Engineer: The target is an NmrA-like family protein from Actinomycetes: MENFLPSMAFLFPRGIEGGLVSLLKPRTRLSLVAVEDIGRAAAAAIDAPERFDRVELELASDYLSMAEIAEVLSRVLGTELSAPDMTLAEAVAAGMPPMGASHEWLNAVGQPGRPRYARDLGIPLTSFEAWAREHLRVP

The starting minibinder is: RRHRFRRRRRRRRGGRESEVRLRIGNYLVILIIEDEELDVDVRPRSDFDDPEIRRRARESIVRQFLQ

Predicted starting complex, target first:
Amino acid sequence: MENFLPSMAFLFPRGIEGGLVSLLKPRTRLSLVAVEDIGRAAAAAIDAPERFDRVELELASDYLSMAEIAEVLSRVLGTELSAPDMTLAEAVAAGMPPMGASHEWLNAVGQPGRPRYARDLGIPLTSFEAWAREHLRVP
Amino acid sequence: RRHRFRRRRRRRRGGRESEVRLRIGNYLVILIIEDEELDVDVRPRSDFDDPEIRRRARESIVRQFLQ
């Protein structure tokens, strides 16, 4: 999952009015990556290839729980949104796309990326809130 | 699958080749950097693969290299 990408629409199968739909639990944290930060990481490596040789980077722009993501989306979209806590049957009934079922594993296993790893290498990052303000329009 | 890009007219062999791996959710990005050349390979790490996500990641990288 490229967590900043058009997949935000993936979480709103009934539009913003219908709220977030997901099997990810409120306390589940995600390693979010803006596509632009992939380019910024590459730019850093291109500018200093000897420093980055053999580097393996677990890249994340932001590291947030579903509850924190909902709080950011509430501020950016100007509406009250809550992190869902729903069964598979409820999510399917609410219009969750088939790929959403694969997200259930993330509640147990998590994702390894952390913003600190890129920041320690001098790579600038985009917060989820900044990304949302740029890519999601307030009605 | 690898894609090679050059950003300068002059080509010179002798620079050190560098390899960088970015681990991004369900994807692995491998960069091979040598002087004026960049090879980019974006691979899935799991059964979940969206070619559009791979394409956008590659484009973001190439845009930085060519600017």

Analyst: All structures and binding outcomes here are computed predictions, not measurements.

Engineer: What does I24L+F65Y do to the starting design?

Analyst: Computed binding goes down. Binder Ile24, on strand 2, touches target Val33, Ile38 and Leu59, whereas leucine misses Val33. On the binder's helix, Tyr65 meets target Ile46 as phenylalanine does. The lost hydrophobic contact may matter, but neither replacement is tested alone.

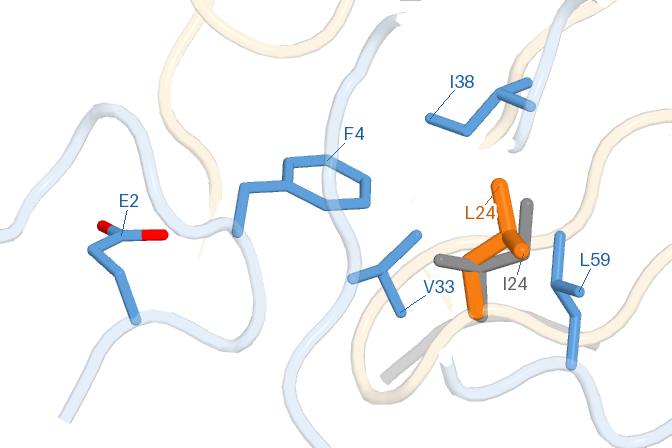
I24L near target Val33, Ile38 and Leu59, with the old side chain gray, the new one orange and target residues blue. The close-ups each come from a single predicted structure, whose polar contacts are dashed; the text counts only contacts that most of the models share.

Engineer: And R7I+E17D+R21F+I33L?

Analyst: Predicted binding is greatly reduced. Binder Phe21 preserves the backbone hydrogen bonds to target Val55 and Leu57, and the loop replacements involve only marginal contacts. On strand 3, however, Leu33 keeps target Pro49 but loses Ala45 and Ile46, suggesting that isoleucine's shape suits that patch better.

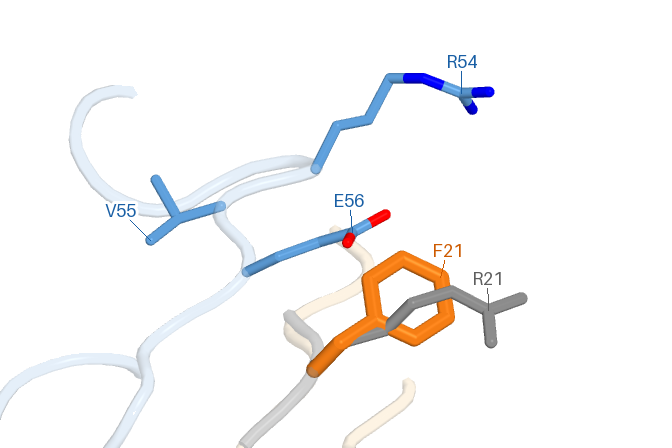
R21F beside target Arg54, Val55 and Glu56.

Engineer: How does E17K+L22I+R23W+N26L fare?

Analyst: It lowers computed binding. Binder Trp23 turns a salt bridge with target Glu56 into a hydrogen bond, while Ile22 trades target Leu57 for Leu59. The new loop residues only graze the target, so the strand changes are likelier causes.

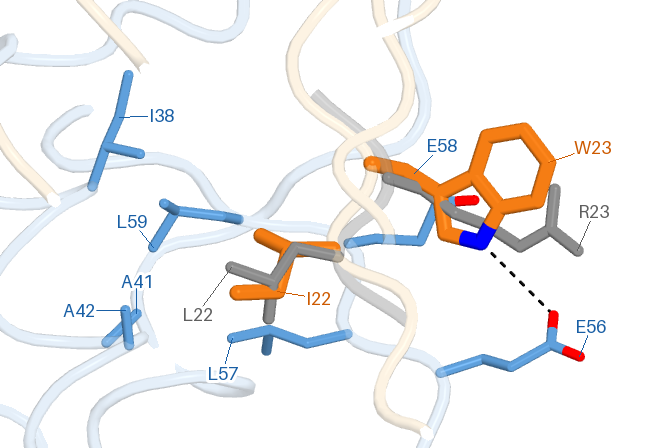
R23W and L22I with target Ala41, Glu56, Leu57, Glu58 and Leu59.

Engineer: What about E17R+L22A+R23P+I53L?

Analyst: Predicted binding is reduced, and the binder sits differently. Its Arg23 normally makes backbone hydrogen bonds with target Leu57 and Leu59. Pro23 makes neither, plausibly because proline lacks the amide hydrogen used in strand pairing. Binder Ala22 now lies against target Val33 and Ile38.

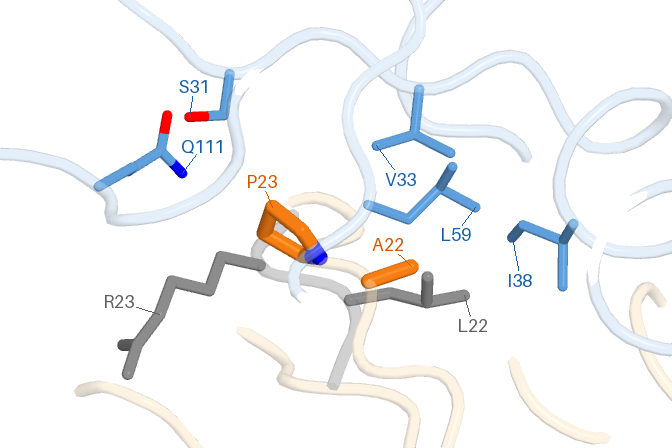
R23P and L22A near target Val33, Ile38 and Gln111, with the old binder overlaid on the new pose.

Engineer: What happens with E19V+I53V?

Analyst: Computed binding drops. Binder Val19 still pairs with the target's backbone, and Val53 on the helix gains target Phe4. Elsewhere, binder Ser18 loses its packing against target Pro49 and Asp53, and binder Leu22 leaves target Ala41, which may outweigh the gains.

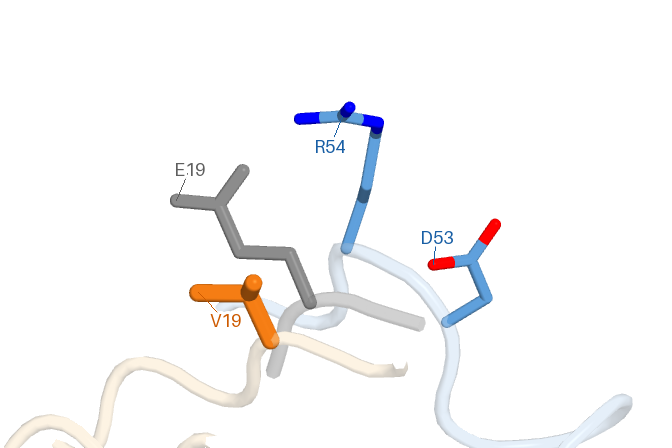
E19V beside target Asp53 and Arg54.

Engineer: And I24R+I61Y?

Analyst: Computed binding falls sharply. No reliable placement emerges, so the new contacts are unknown. Both original isoleucines rest on target Ile38, and a charge and a bulky ring may be hard to accommodate together on that nonpolar surface.

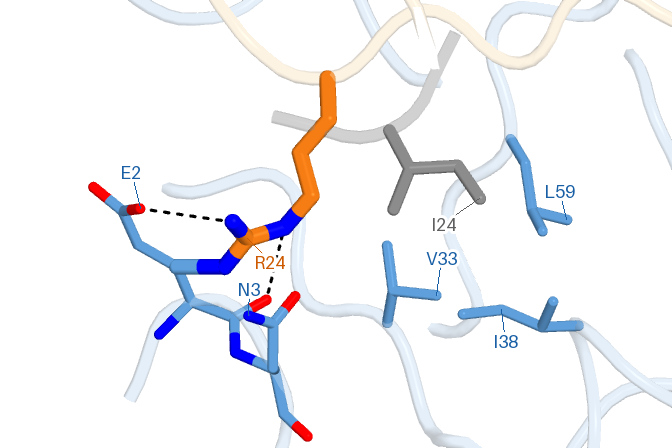
I24R near target Val33, Ile38 and Leu59.

Engineer: What does F48L+A57I give?

Analyst: Predicted binding is improved, making this candidate the running best. The partners stay the same: binder loop residue 48 touches target Ser102, and helix residue 57 touches target Ile38. Isoleucine may fill the space between the helices better than alanine, though either replacement could be responsible. Both carry forward.

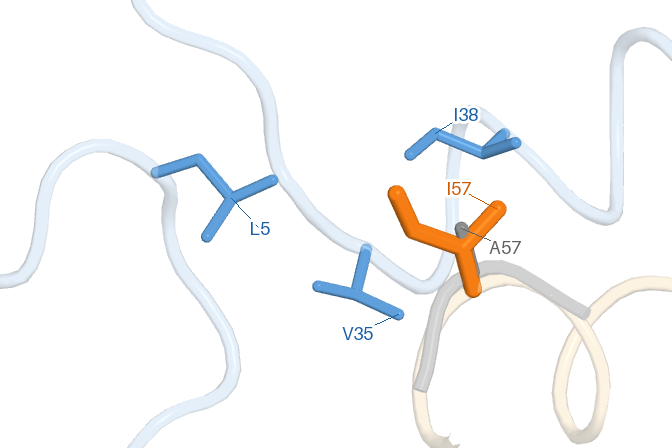
A57I with target Leu5, Val35 and Ile38.

Engineer: On that background, what about S18V+L31I+L48P+R56E?

Analyst: Computed binding goes down. Binder Val18 adds target Phe52 but lacks serine's hydrogen bond to the target's Pro49 backbone, and nearby binder Val20 loses target Ala45. Binder Ile31 keeps target Ala42, while Pro48 and Glu56 move to target Met99 and Met1, respectively. No single cause stands out.

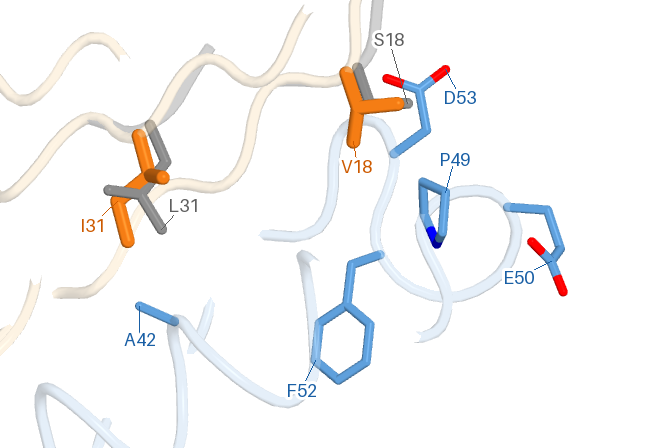
S18V and L31I near target Ala42, Pro49, Phe52 and Asp53.

Engineer: How does I33M+S60K compare?

Analyst: Predicted binding is reduced. Binder Lys60 gains a salt bridge with target Glu36 but gives up serine's hydrogen bonds to the backbone of target Val35 and Gly39. Binder Met33 also misses target Ala45. The new charge pair may not repay those losses.

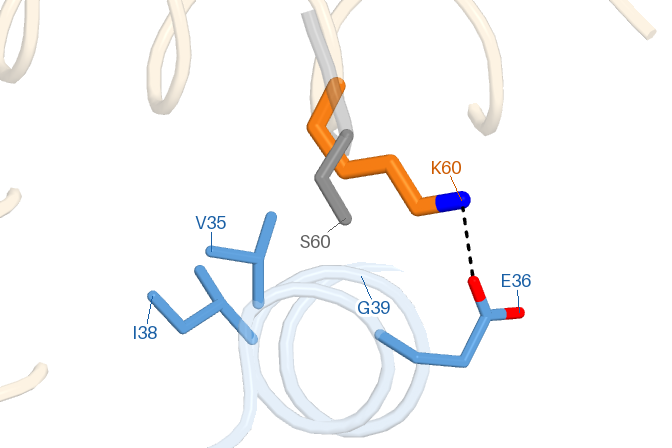
S60K beside target Val35, Glu36 and Gly39.

Engineer: And E17P+S18A+L22F+R23I?

Analyst: Computed binding goes up, and all four replacements join the running best. Binder Phe22 keeps target Ala41 and Leu57 and adds Ala42, where the small alanines plausibly leave room for a ring. Binder Ile23 loses the salt bridge but lies against target Glu56 and Glu58 with backbone pairing intact, and its branched shape generally suits strands. Binder Ala18 still touches target Pro49 without serine's hydrogen bond, and Pro17 stays peripheral. Their individual contributions are unresolved.

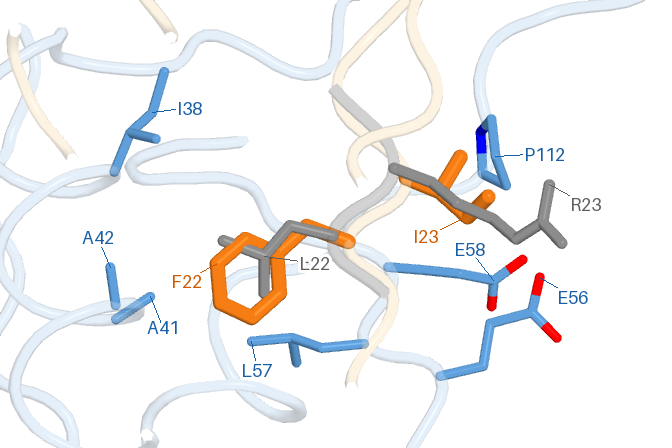
R23I and L22F with target Ala41, Ala42, Glu56, Leu57 and Glu58.

Engineer: What comes of S46H+S60A?

Analyst: Predicted binding is essentially unchanged, so the running best stays. Binder loop residue His46 reaches target Trp105, Ala60 exchanges serine's hydrogen bonds for contact with target Ile38, and binder Leu31 leaves target Ala42. Gains and losses may cancel.

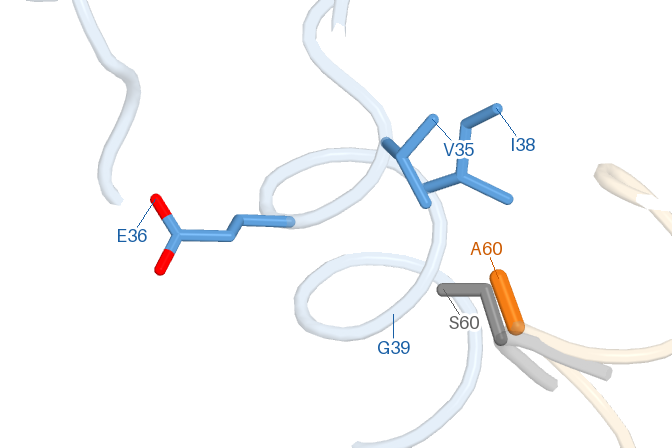
S60A near target Val35, Ile38 and Gly39.

Engineer: What about R16H+P17Y+V20Y+D49F?

Analyst: Computed binding goes down steeply. The salt bridge from binder Arg16 to target Asp53 disappears. Binder Tyr20 reaches target Pro49 and hydrogen-bonds to the target's Ala45 backbone, but binder Ile33 loses both those residues, as though the ring crowds it out. The other replacements make little or no contact.

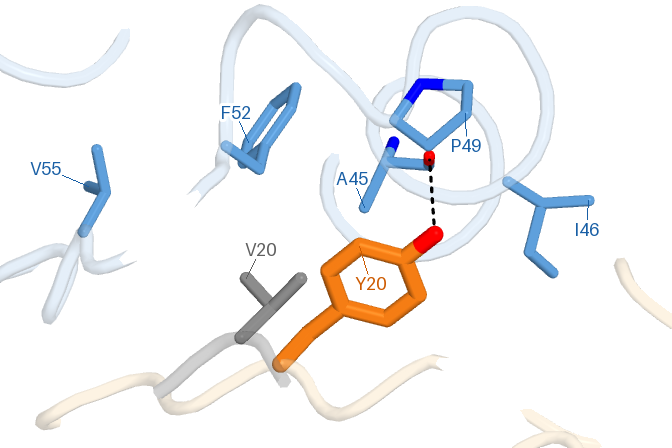
V20Y among target Ala45, Pro49 and Phe52.

Engineer: And R16W+A18I+I33N+I61L?

Analyst: This candidate's predicted binding is much reduced. Binder Asn33 leaves target Ala45, Ile46 and Pro49, a patch that probably suits a polar amide poorly, and binder Ile18 takes it over. Binder Trp16 cannot form the salt bridge, and Leu61 loses target Ala42, so several losses may add up.

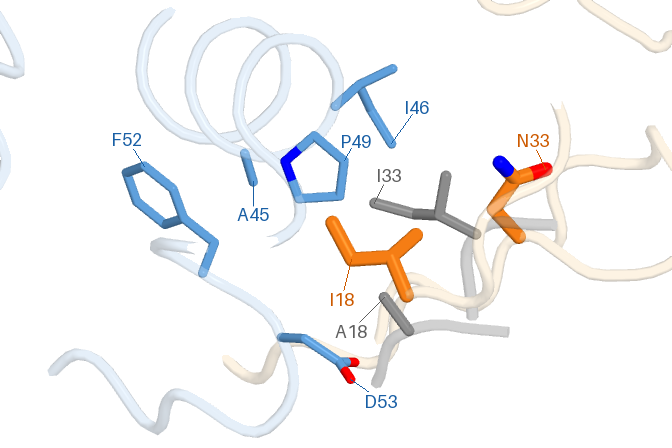
A18I and I33N near target Ala45, Ile46 and Pro49.

Engineer: How does F22V+G25N+I53Y+S60Q do?

Analyst: There is a large drop in computed binding, and the binder shifts. Its Val22 touches target Leu59 instead of Ala41, Ala42 and Leu57, its Ile57 leaves target Ile38, and its Gln60 bonds to the backbone of target Glu2. Removing the ring may loosen an anchor, though the other replacements could also drive the shift.

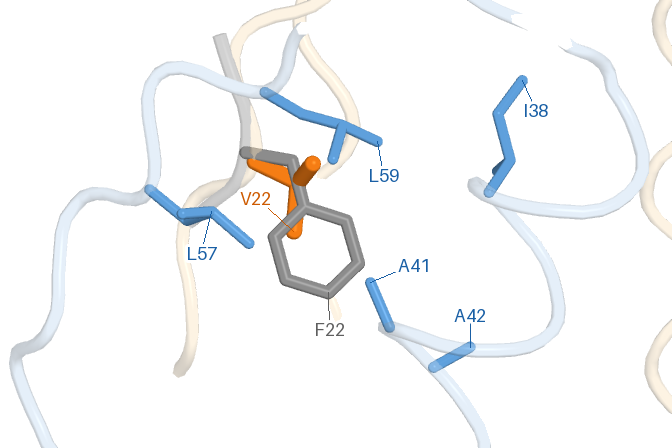
F22V with target Ala41, Ala42, Leu57 and Leu59.

Engineer: What does S46H+D50S do?

Analyst: It reduces predicted binding. Binder His46 gains target Trp105 and binder Ser50 gains target Met99, where neither original loop residue has a lasting contact. These contacts do not explain the decline.

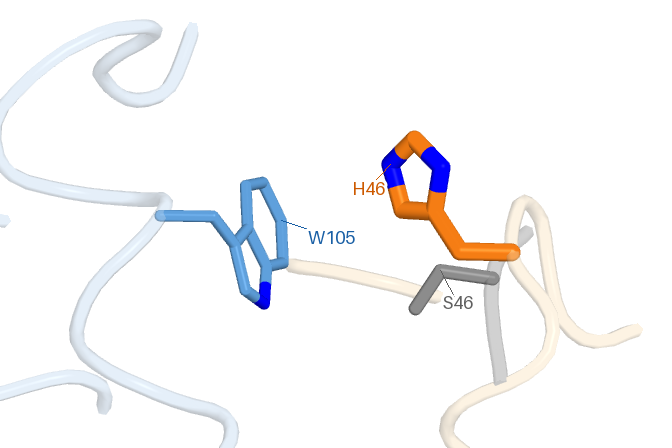
S46H beside target Trp105.

Engineer: And V20M+R21Q+L31G+F65W?

Analyst: Computed binding falls a long way. Binder Met20 leaves target Ala45 and Phe52, Gln21 no longer pairs with target Val55 and Leu57, and Gly31 loses target Ala42, although Trp65 keeps target Ile46. Glutamine can make the same backbone bonds as arginine, so their loss suggests that this stretch of strand is displaced.

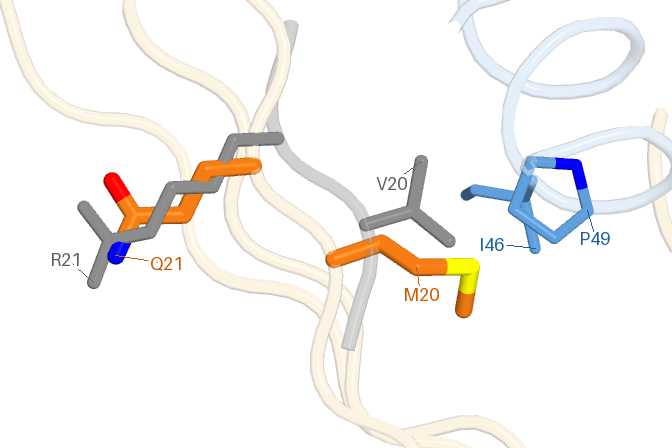
V20M and R21Q near target Ile46 and Pro49, with the old binder overlaid on the new pose.

Engineer: What about S46H+I53T?

Analyst: Predicted binding is reduced. Binder His46 again meets target Trp105, and Thr53 touches target Leu5 where isoleucine has no stable partner. The added contacts leave the result unexplained.

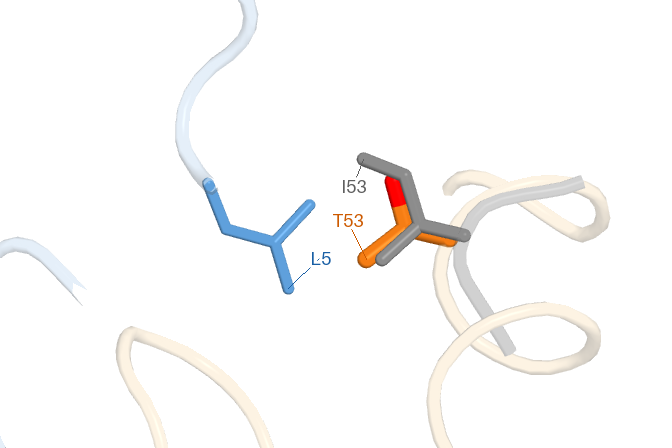
I53T beside target Leu5.

Engineer: How does R16H+P17Y+V20W+I23R compare?

Analyst: Computed binding goes down sharply. Binder Arg23 regains its salt bridge with target Glu56, but His16 loses the one with target Asp53. Binder Trp20 covers target Ala45, Pro49 and Phe52, while binder Ile33 loses the first two. That resembles the apparent crowding with tyrosine, although both candidates also carry R16H+P17Y.

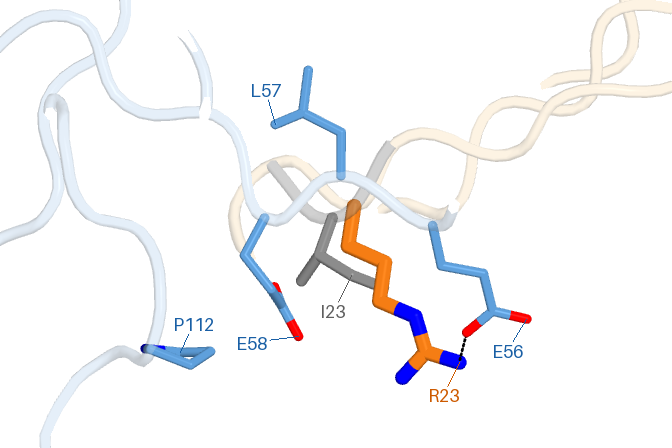
I23R near target Glu56, Leu57 and Glu58.

Engineer: Which design is best overall?

Analyst: The one combining F48L+A57I with E17P+S18A+L22F+R23I. Its predicted binding is greatly improved over the start, and its interface is modelled with confidence.

Its sequence is: RRHRFRRRRRRRRGGRPAEVRFIIGNYLVILIIEDEELDVDVRPRSDLDDPEIRRRIRESIVRQFLQ

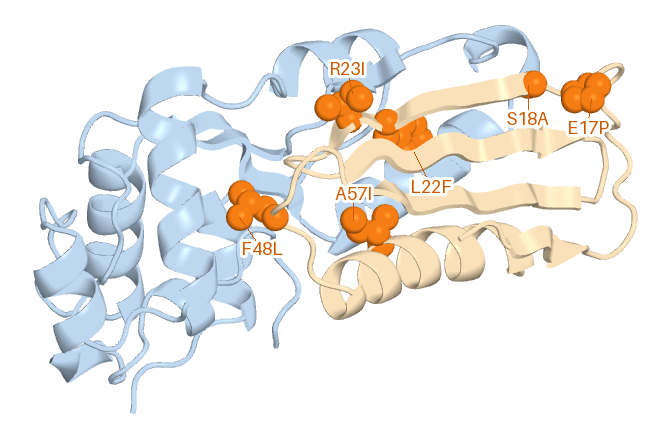
The final complex, with the target pale blue, the binder pale orange and side chains that differ from the start as orange spheres.

Engineer: So what does this target want from a binder?

Analyst: The predictions favor a strand whose residues 19, 21 and 23 pair with the target's backbone from Arg54 to Leu59, backed by closely fitted hydrophobic side chains. Binder Phe22 covers target Ala41, Ala42 and Leu57. Binder Ile24, Ile57 and Ile61 gather around target Ile38. Binder Val20, Leu31, Ile33 and Phe65 continue the nonpolar surface from target Ala42 to Phe52.

Among polar contacts, the favored design has binder Arg16 paired with target Asp53 and a small residue at binder position 60, while a salt bridge to target Glu56 appears dispensable.

Since the replacements come in groups, the cautions are inferences. The predictions disfavor candidates with proline at binder position 23, large side chains at 20, alanine or valine at 22, a charge at 24, or leucine, methionine or asparagine at 33. They favor preserving the strand pairing and its hydrophobic support over adding outlying contacts such as target Trp105.